The site on this target, an NrdH-redoxin from Gammaproteobacteria, offers little hydrophobic surface. Its helices, strand and loops present mostly acidic, basic and polar side chains, with a few tyrosines and alanines among them. A binder that covers these groups has to replace the hydrogen bonds they make with water. Every structure and binding outcome described here is a computational prediction, not a measurement.

Target sequence: MKKLILVSLVILLYQKWGVIDSYFNPLPDYSQAHDGQVILYSTEWCGYCKKTRALLNENNIAFYEYDIEKSEEGNAQHKKLGGRGVPVLLINGEVIKGYNPTRILALANKL

Starting binder, a 113-residue nanobody: EVQLVESGGGVVQPGGSLRLSCVASRISVSERSMAWYRQTPGNQRDWLATINPKGRTAYADSVKGRFTVSRDNAKNTVYLQMNSLRPEDTALYYCRDAKEGYWGQGTLVTVSS

The two are predicted to dock like this:
Amino acid sequence: MKKLILVSLVILLYQKWGVIDSYFNPLPDYSQAHDGQVILYSTEWCGYCKKTRALLNENNIAFYEYDIEKSEEGNAQHKKLGGRGVPVLLINGEVIKGYNPTRILALANKL
Amino acid sequence: EVQLVESGGGVVQPGGSLRLSCVASRISVSERSMAWYRQTPGNQRDWLATINPKGRTAYADSVKGRFTVSRDNAKNTVYLQMNSLRPEDTALYYCRDAKEGYWGQGTLVTVSS
């Protein structure tokens, strides 16, 4: 009885290892693509994207920018992250939809 | 001066393979993330693959399973092995130092029947 319970617990932990690892390593492949930098999904014409670039530059936050109209990969990532408009940011595995300077700065400071 | 020099591009038939090389000078490929990009006319340079200092890799969905990034620290070189090539893989391929943002000059890959 005691050995069967122990074996069952080990099997359950093994089956849940992928979930446990994901919890402690939440960064998607996209975050790893650019050395953990802020990723901005944008267009040239977007006013809030201009505000976002200004915020990042004024705070000396390095970022990689995808123009979703000129980058097939950026467009694909934007859709997979649930983006319906621009800007969208990916910071330390967290998705920010729209211009949110308080949250952008809070997450970027953790990098 | 920091230099990244890509090579290994050429003309190949669909389904073929090529291995691209990126030789770095004045920086160490083992001490920073190195990445591969490609560009077609009228578009931004598109990210393909990254290898970090610990050897962890990441791939764009369009190339995952077909392309492999690796490095040889003794030669200070990063590689991109491209298998199962398709006509849409035709592009100018660039190596990039993700830390400081240096770019190579690019090497042209043409996939044509």
């Amino acid at each position: 009885m005691k050995k069967l319970i122990l074996v069952s617990l080990v099997i359950l932990l093994y089956q849940k290892w992928g979930v446990i690892d994901s919890y402690f390593n939440p960064l998607p492949d996209y975050s790893q693509a650019h050395d953990g930098q802020v990723i901005l999904y944008s267009t040239e014409w977007c006013g809030y994207c201009k505000k976002t670039r200004a915020l990042l530059n004024e705070n000396n936050i390095a970022f990689y920018e995808y123009d979703i109209e000129k980058s097939e990969e950026g467009n694909a990532q934007h859709k997979k992250l649930g983006g319906r408009g621009v800007p969208v940011l990916l910071i330390n595995g967290e998705v920010i939809k729209g211009y949110n300077p308080t949250r952008i700065l809070a997450l970027a400071n953790k990098l | 001066e920091v230099q990244l020099v890509e090579s290994g591009g050429g003309v190949v038939q669909p389904g073929g393979s090529l291995r691209l090389s990126c030789v770095a000078s004045r920086i160490s490929v083992s001490e920073r993330s190195m990445a591969w990009y490609r560009q077609t006319p009228g578009n931004q340079r598109d990210w393909l693959a990254t290898i970090n200092p610990k050897g962890r890799t990441a791939y764009a969905d369009s190339v995952k399973g077909r392309f492999t990034v690796s490095r040889d620290n003794a030669k200070n070189t990063v590689y991109l092995q491209m298998n199962s090539l398709r006509p849409e893989d035709t592009a100018l391929y660039y190596c990039r130092d993700a830390k400081e943002g240096y770019w190579g000059q690019g090497t042209l890959v043409t996939v044509s029947s």

Residues are numbered sequentially along each chain, without an antibody numbering scheme.

The starting binder leans heavily on its framework. Its Asn43 to Asp46 stretch lies against the target between Tyr64 and Glu73, with Gln44 and Asp46 hydrogen-bonding to the target backbone. Binder Trp47 packs against target Ala33, His34 and Glu73, binder Tyr37 meets target His34 and Tyr64, and binder Asp61 forms a salt bridge with target Lys80. The CDR loops reach the target around Ala33 and Asp35. Each trial mutates the best design so far and is compared with it.

Bearing T50V+A58V, the binder is predicted to bind much less strongly. In CDR2, Thr50 packs against target Ala33 and hydrogen-bonds to its backbone, while Ala58 only grazes target Gln32. The variant has no reliable pose. Valine has threonine's shape without its hydroxyl, so the lost bond is a plausible cause, though Val58 may share the blame.

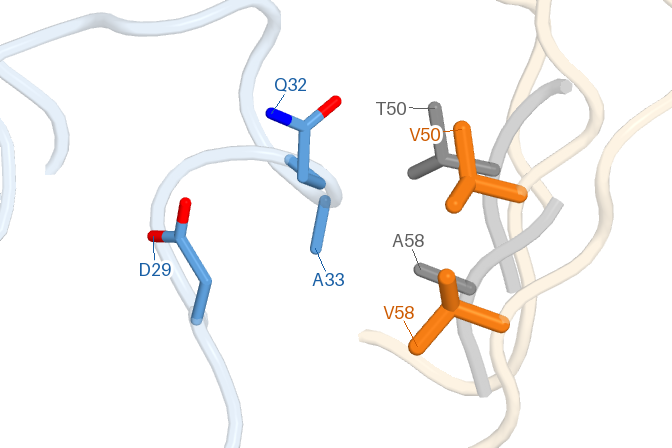
T50V+A58V near target Asp29, Gln32 and Ala33, with old side chains gray, new ones orange and target residues blue. Throughout, dashed lines are the polar contacts of just the one model drawn; a bond that most other predictions lack is treated as absent in the text.

For the complex, S33A is a change with little predicted effect on affinity. Ser33 in CDR1 hydrogen-bonds to target Asp35, and alanine gives up that bond but still rests against the aspartate. The hydroxyl seems dispensable in this design, and the starting sequence stays.

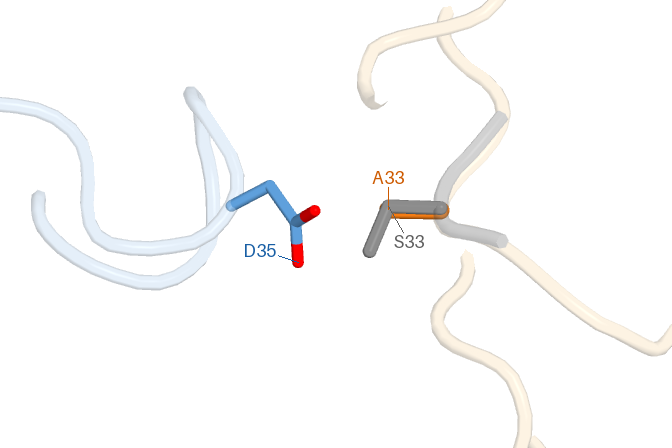
S33A beside target Asp35.

The T50Q+A98R variant, set against the best design so far, is a far weaker binder in the model. Binder Thr50 is bonded to target Ala33, and Ala98 in CDR3 lightly brushes target Asp35 and Gln37. Both replacements are longer and could crowd the interface, but no dependable pose emerges to show this.

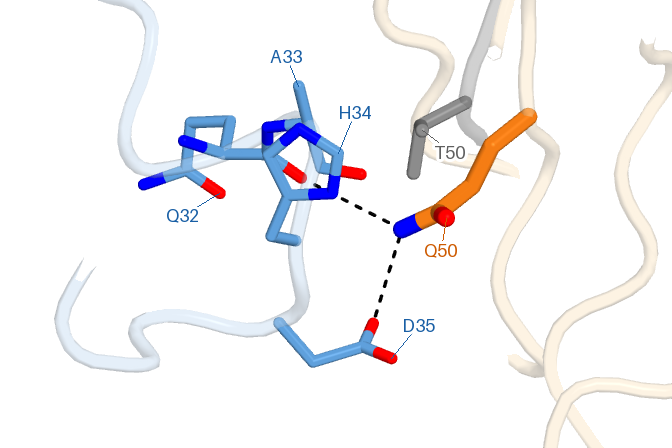
T50Q with target Gln32, Ala33, His34 and Asp35.

With S33N+R56K, the best design so far is expected to be roughly matched, and it stays. Binder Asn33 keeps the hydrogen bond to target Asp35 and adds one to the backbone of target Gln32. In CDR2, where Arg56 only skims Gln32, Lys56 bonds to it through its own backbone. However, binder Trp47 loses its packing on target His34, and binder Thr50 its bond to target Ala33, so gains and losses may cancel.

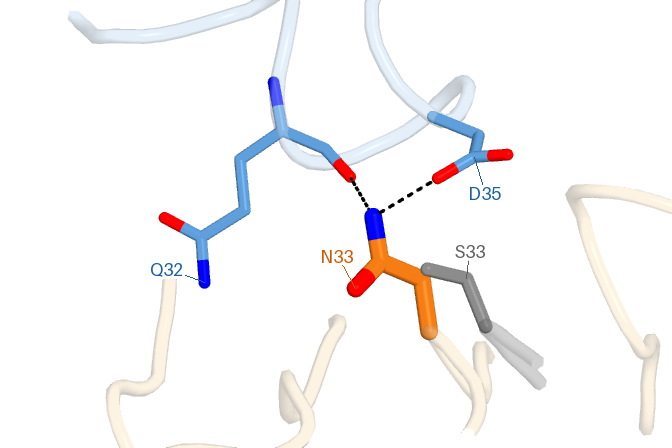
S33N with target Gln32 and Asp35.

N52L+R56K has essentially no predicted effect on binding and is not kept. Asn52 in CDR2 has no lasting contact, whereas leucine packs against target Gln32. Binder Lys56 stays as marginal as the arginine, and binder Ser33 stops packing against target Asp35. Lysine appears to be an adequate substitute at position 56.

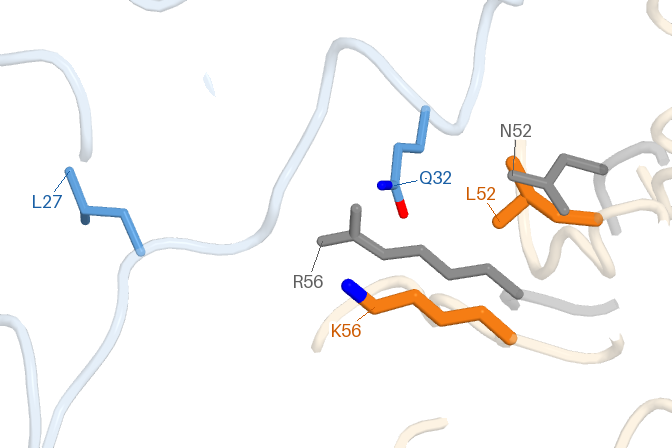
N52L+R56K near target Leu27 and Gln32.

Bearing R56G, the binder is modelled as binding less strongly, and its pose becomes uncertain. The slight contact between binder Arg56 and target Gln32 hardly explains this. Glycine may loosen CDR2, or the positive charge that lysine preserves may help near an acidic surface.

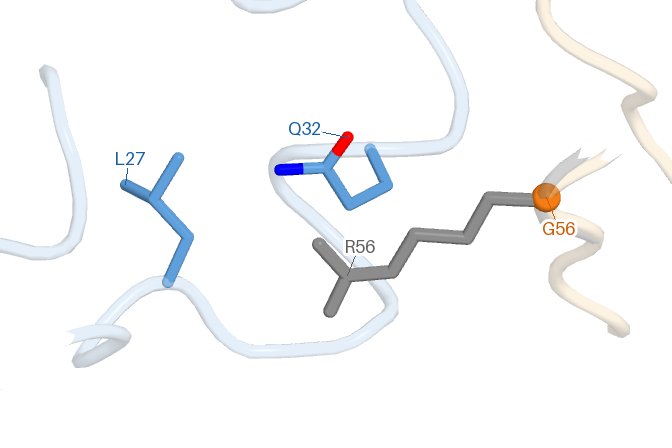
R56G laid onto the earlier design's pose, near target Leu27 and Gln32.

For the complex, S33T+K99R is predicted to enhance affinity, and both mutations are carried forward. Binder Thr33 hydrogen-bonds to and packs against target Asp35 as serine does, and Arg99 in CDR3, like the lysine, just reaches that aspartate. Binder Tyr37 loses its packing on target His34, and binder Arg45 its backbone bond to target Tyr64. The contacts do not account for the gain, and neither mutation can be credited alone.

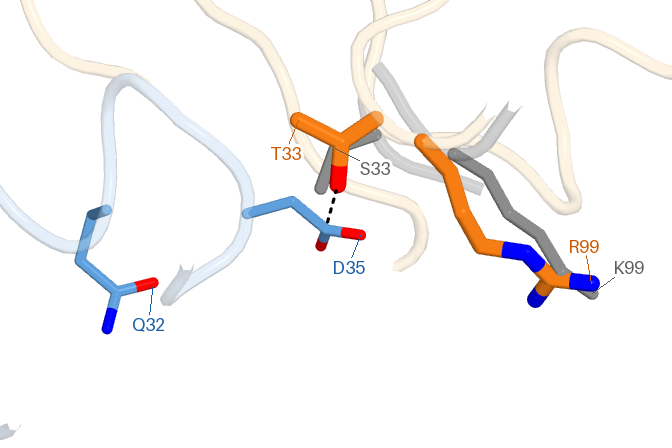
S33T+K99R with target Gln32 and Asp35.

The T50W+A98L variant, set against the best design so far, is computed to be a much weaker binder, with no trustworthy pose. Tryptophan puts a large ring where binder Thr50 bonds to target Ala33, and leucine enlarges binder Ala98 near target Asp35 and Gln37. Crowding at either position is a reasonable guess.

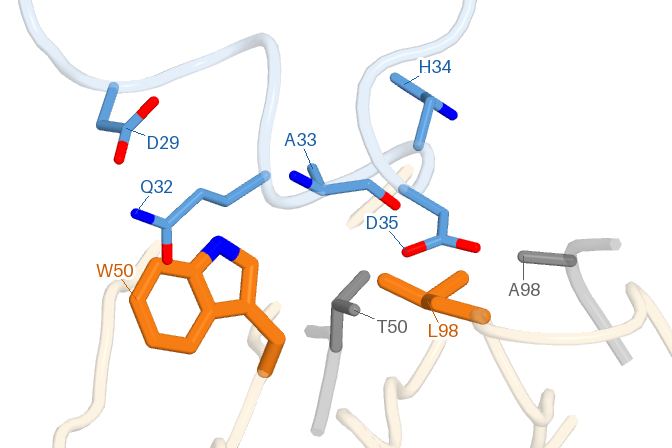
T50W+A98L with target Asp29, Gln32, Ala33, His34 and Asp35.

With T50D, the best design so far is expected to remain by far the better binder. This mutation isolates binder position 50, and the model can no longer place the binder with confidence. Aspartate is small and polar, but it cannot donate a hydrogen bond as threonine does. It probably also brings an unpaired charge against the backbone of target Ala33.

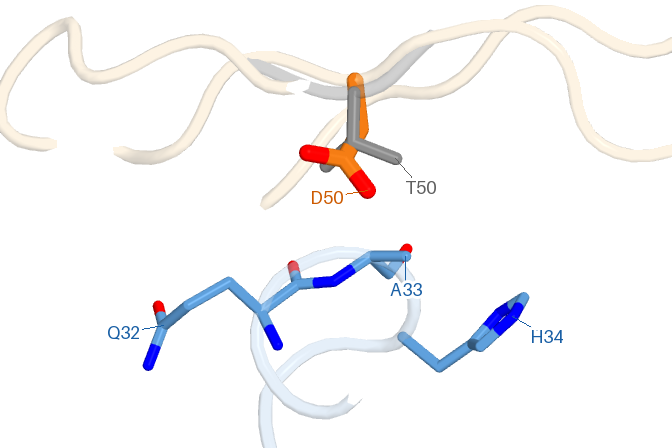
T50D laid onto the earlier design's pose, with target Gln32, Ala33 and His34.

T33A is strongly unfavorable for predicted binding. It removes the hydroxyl and methyl of the binder residue that meets target Asp35, and no reliable pose remains. Alanine is tolerated here in the starting design, which differs otherwise only in having Lys99, so the hydrogen bond cannot be a universal requirement. Its value may depend on binder position 99, although the contacts do not show how.

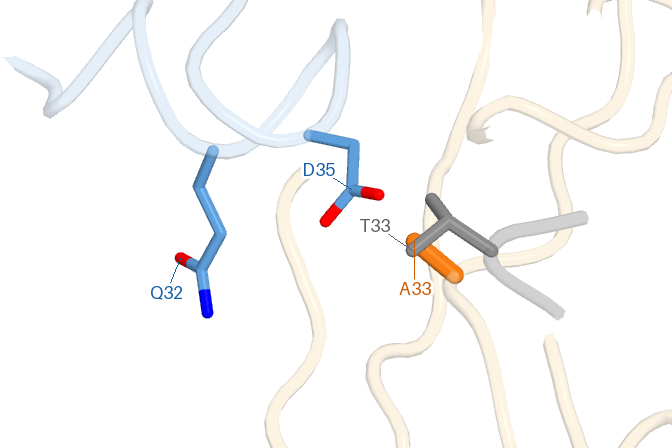
T33A with target Gln32 and Asp35.

Bearing T50F+R96Y, the binder is predicted to bind far less strongly. Phenylalanine cannot make the bond from binder Thr50 to target Ala33, and tyrosine replaces the CDR3 arginine that packs against target Tyr64. Without a credible pose, the two effects cannot be separated.

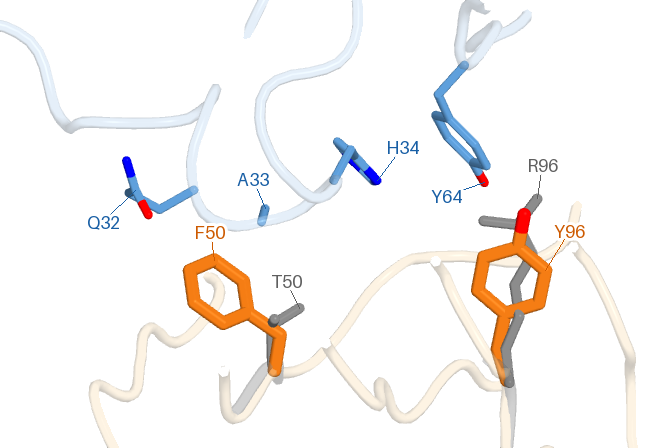
T50F+R96Y laid onto the earlier design's pose, with target Gln32, Ala33, His34 and Tyr64.

For the complex, R56I+R99K is modelled as reducing affinity. Binder Ile56 loses the arginine's faint contact with target Gln32, and binder Lys99 remains at the fringe of target Asp35. These shifts are small. The cost could come from removing the charge at 56, from undoing the earlier change at 99, or from both.

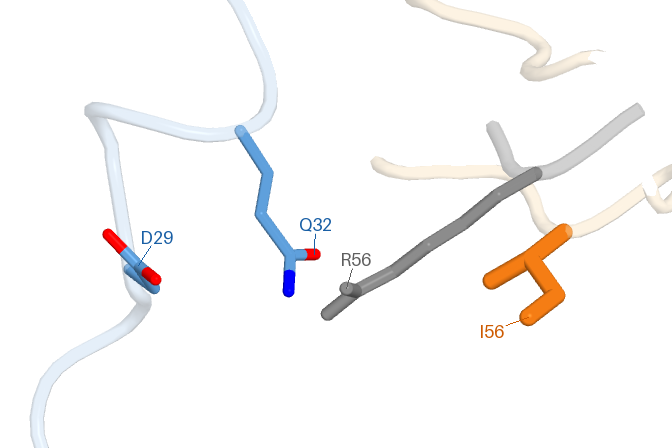
R56I near target Asp29 and Gln32.

The R99N variant, set against the best design so far, is a much weaker binder by prediction, and its placement is unresolved. Binder Arg99 has only a glancing contact with target Asp35, but asparagine is shorter and neutral. A long, positive side chain may therefore attract that carboxylate even without close packing.

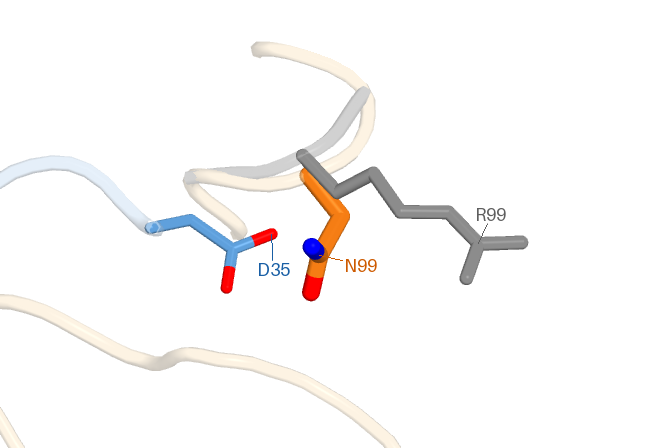
R99N laid onto the earlier design's pose, beside target Asp35.

With T50I+R56L, the best design so far is expected to stay far ahead. Isoleucine keeps the branching of binder Thr50 but has no hydroxyl for target Ala33, and leucine removes the binder's charge near target Gln32. The model finds no convincing pose, and either loss could be responsible.

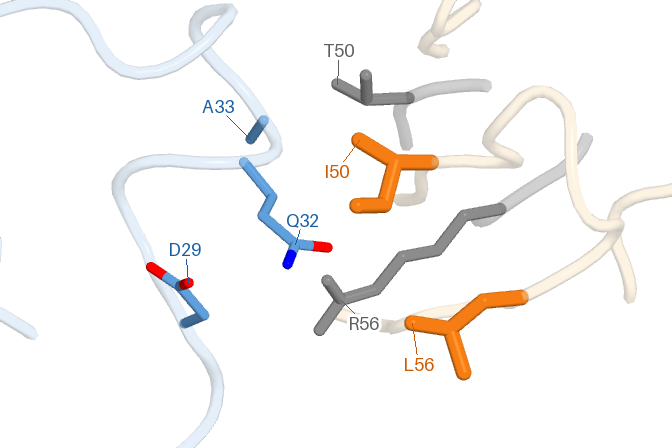
T50I+R56L near target Asp29, Gln32 and Ala33.

R32K is strongly favorable for predicted binding and is carried forward. Neither arginine nor lysine at this CDR1 position holds a steady contact with the target. The difference appears in CDR3, where binder Arg99 now packs against target Asp35 and Gln37. The effect is presumably indirect, with the slimmer lysine perhaps letting the neighboring loop settle closer.

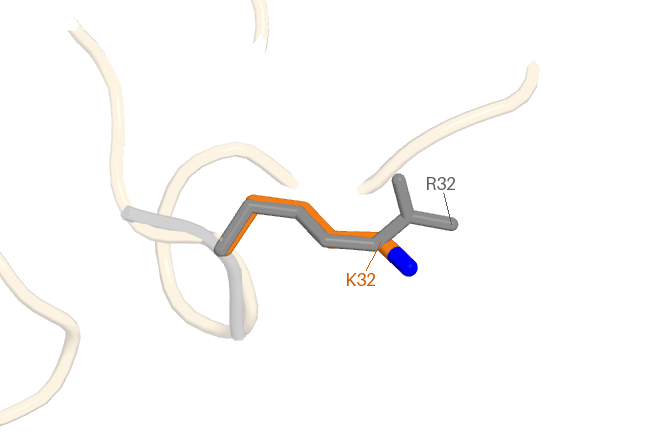
R32K, with no target residue close enough to be drawn.

Bearing E31R+A58L, the binder is predicted to bind more strongly, and both mutations are kept. In CDR2, leucine reaches target Gln32 and packs against it, where alanine has no steady contact. Position 31 in CDR1 has no lasting contact before or after, though reversing its charge may suit the acidic site. Either mutation could supply the gain.

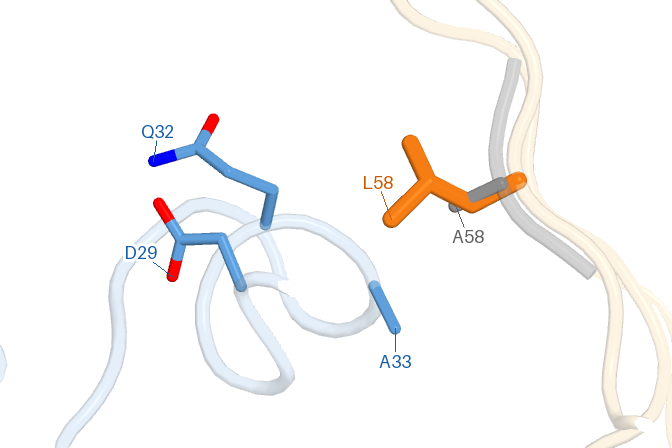
A58L with target Asp29, Gln32 and Ala33.

For the complex, T33K+T50V is computed to reduce affinity sharply. Binder Lys33 hydrogen-bonds to the side chain and backbone of target Gln32, but only packs against target Asp35, without threonine's bond. Binder Val50 still touches target Ala33 but cannot bond to its backbone, and binder Ala98 loses its packing on target His34. The new bonds apparently fail to compensate, though the loss cannot be assigned to one mutation.

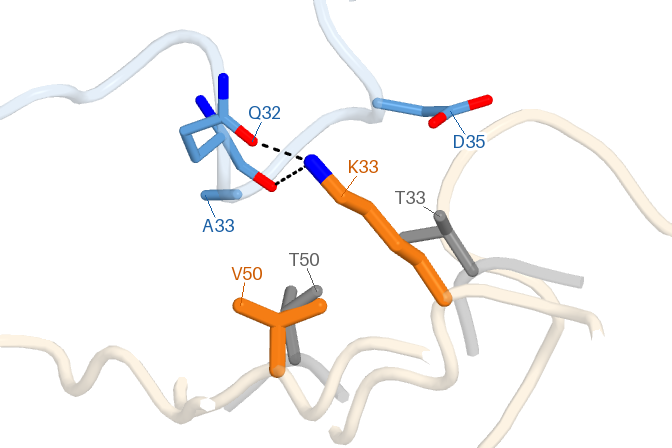
T33K+T50V with target Gln32, Ala33 and Asp35.

The best design overall carries E31R+R32K+S33T+A58L+K99R. It is predicted to bind far better than the start, with a confidently modelled interface.

Final binder: EVQLVESGGGVVQPGGSLRLSCVASRISVSRKTMAWYRQTPGNQRDWLATINPKGRTLYADSVKGRFTVSRDNAKNTVYLQMNSLRPEDTALYYCRDAREGYWGQGTLVTVSS

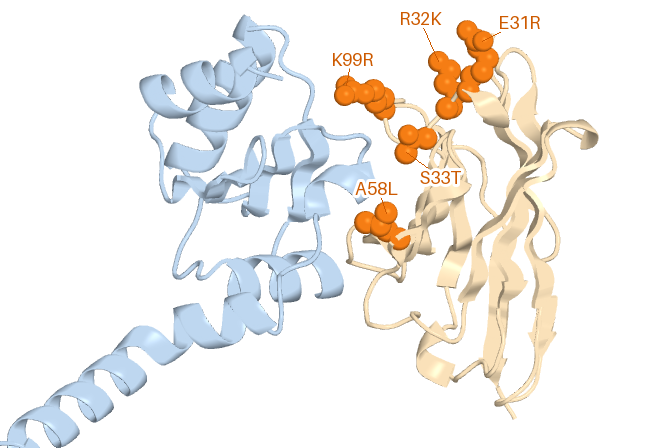
The final complex, with the target pale blue, the binder pale orange and side chains that differ from the start as orange spheres.

The predictions favor a binder that keeps its framework against this target. Binder Gln44, Arg45 and Asp46 hydrogen-bond along the target's Tyr64 to Glu73 segment, binder Tyr37 and Trp47 supply aromatic packing, and binder Asp61 pairs with target Lys80. These positions are never mutated, so their importance is inferred from contacts alone.

Among the CDRs, the predictions favor threonine at binder position 50, a small, neutral hydrogen-bond donor for the backbone of target Ala33. Every variant that replaces it fares much worse, although only aspartate is tested alone. Target Asp35 is best served by binder Thr33 together with Arg99, which in the final model forms a salt bridge with it, bonds to its backbone and packs against target Gln37.

Around this core, the models prefer the binder to have lysine at 32, arginine or lysine at 56, and Arg31 paired with a Leu58 that covers target Gln32. They argue against bulky, hydrophobic or acidic residues at 50, a short neutral residue at 99, glycine at 56, and alanine at 33 once Arg99 is present.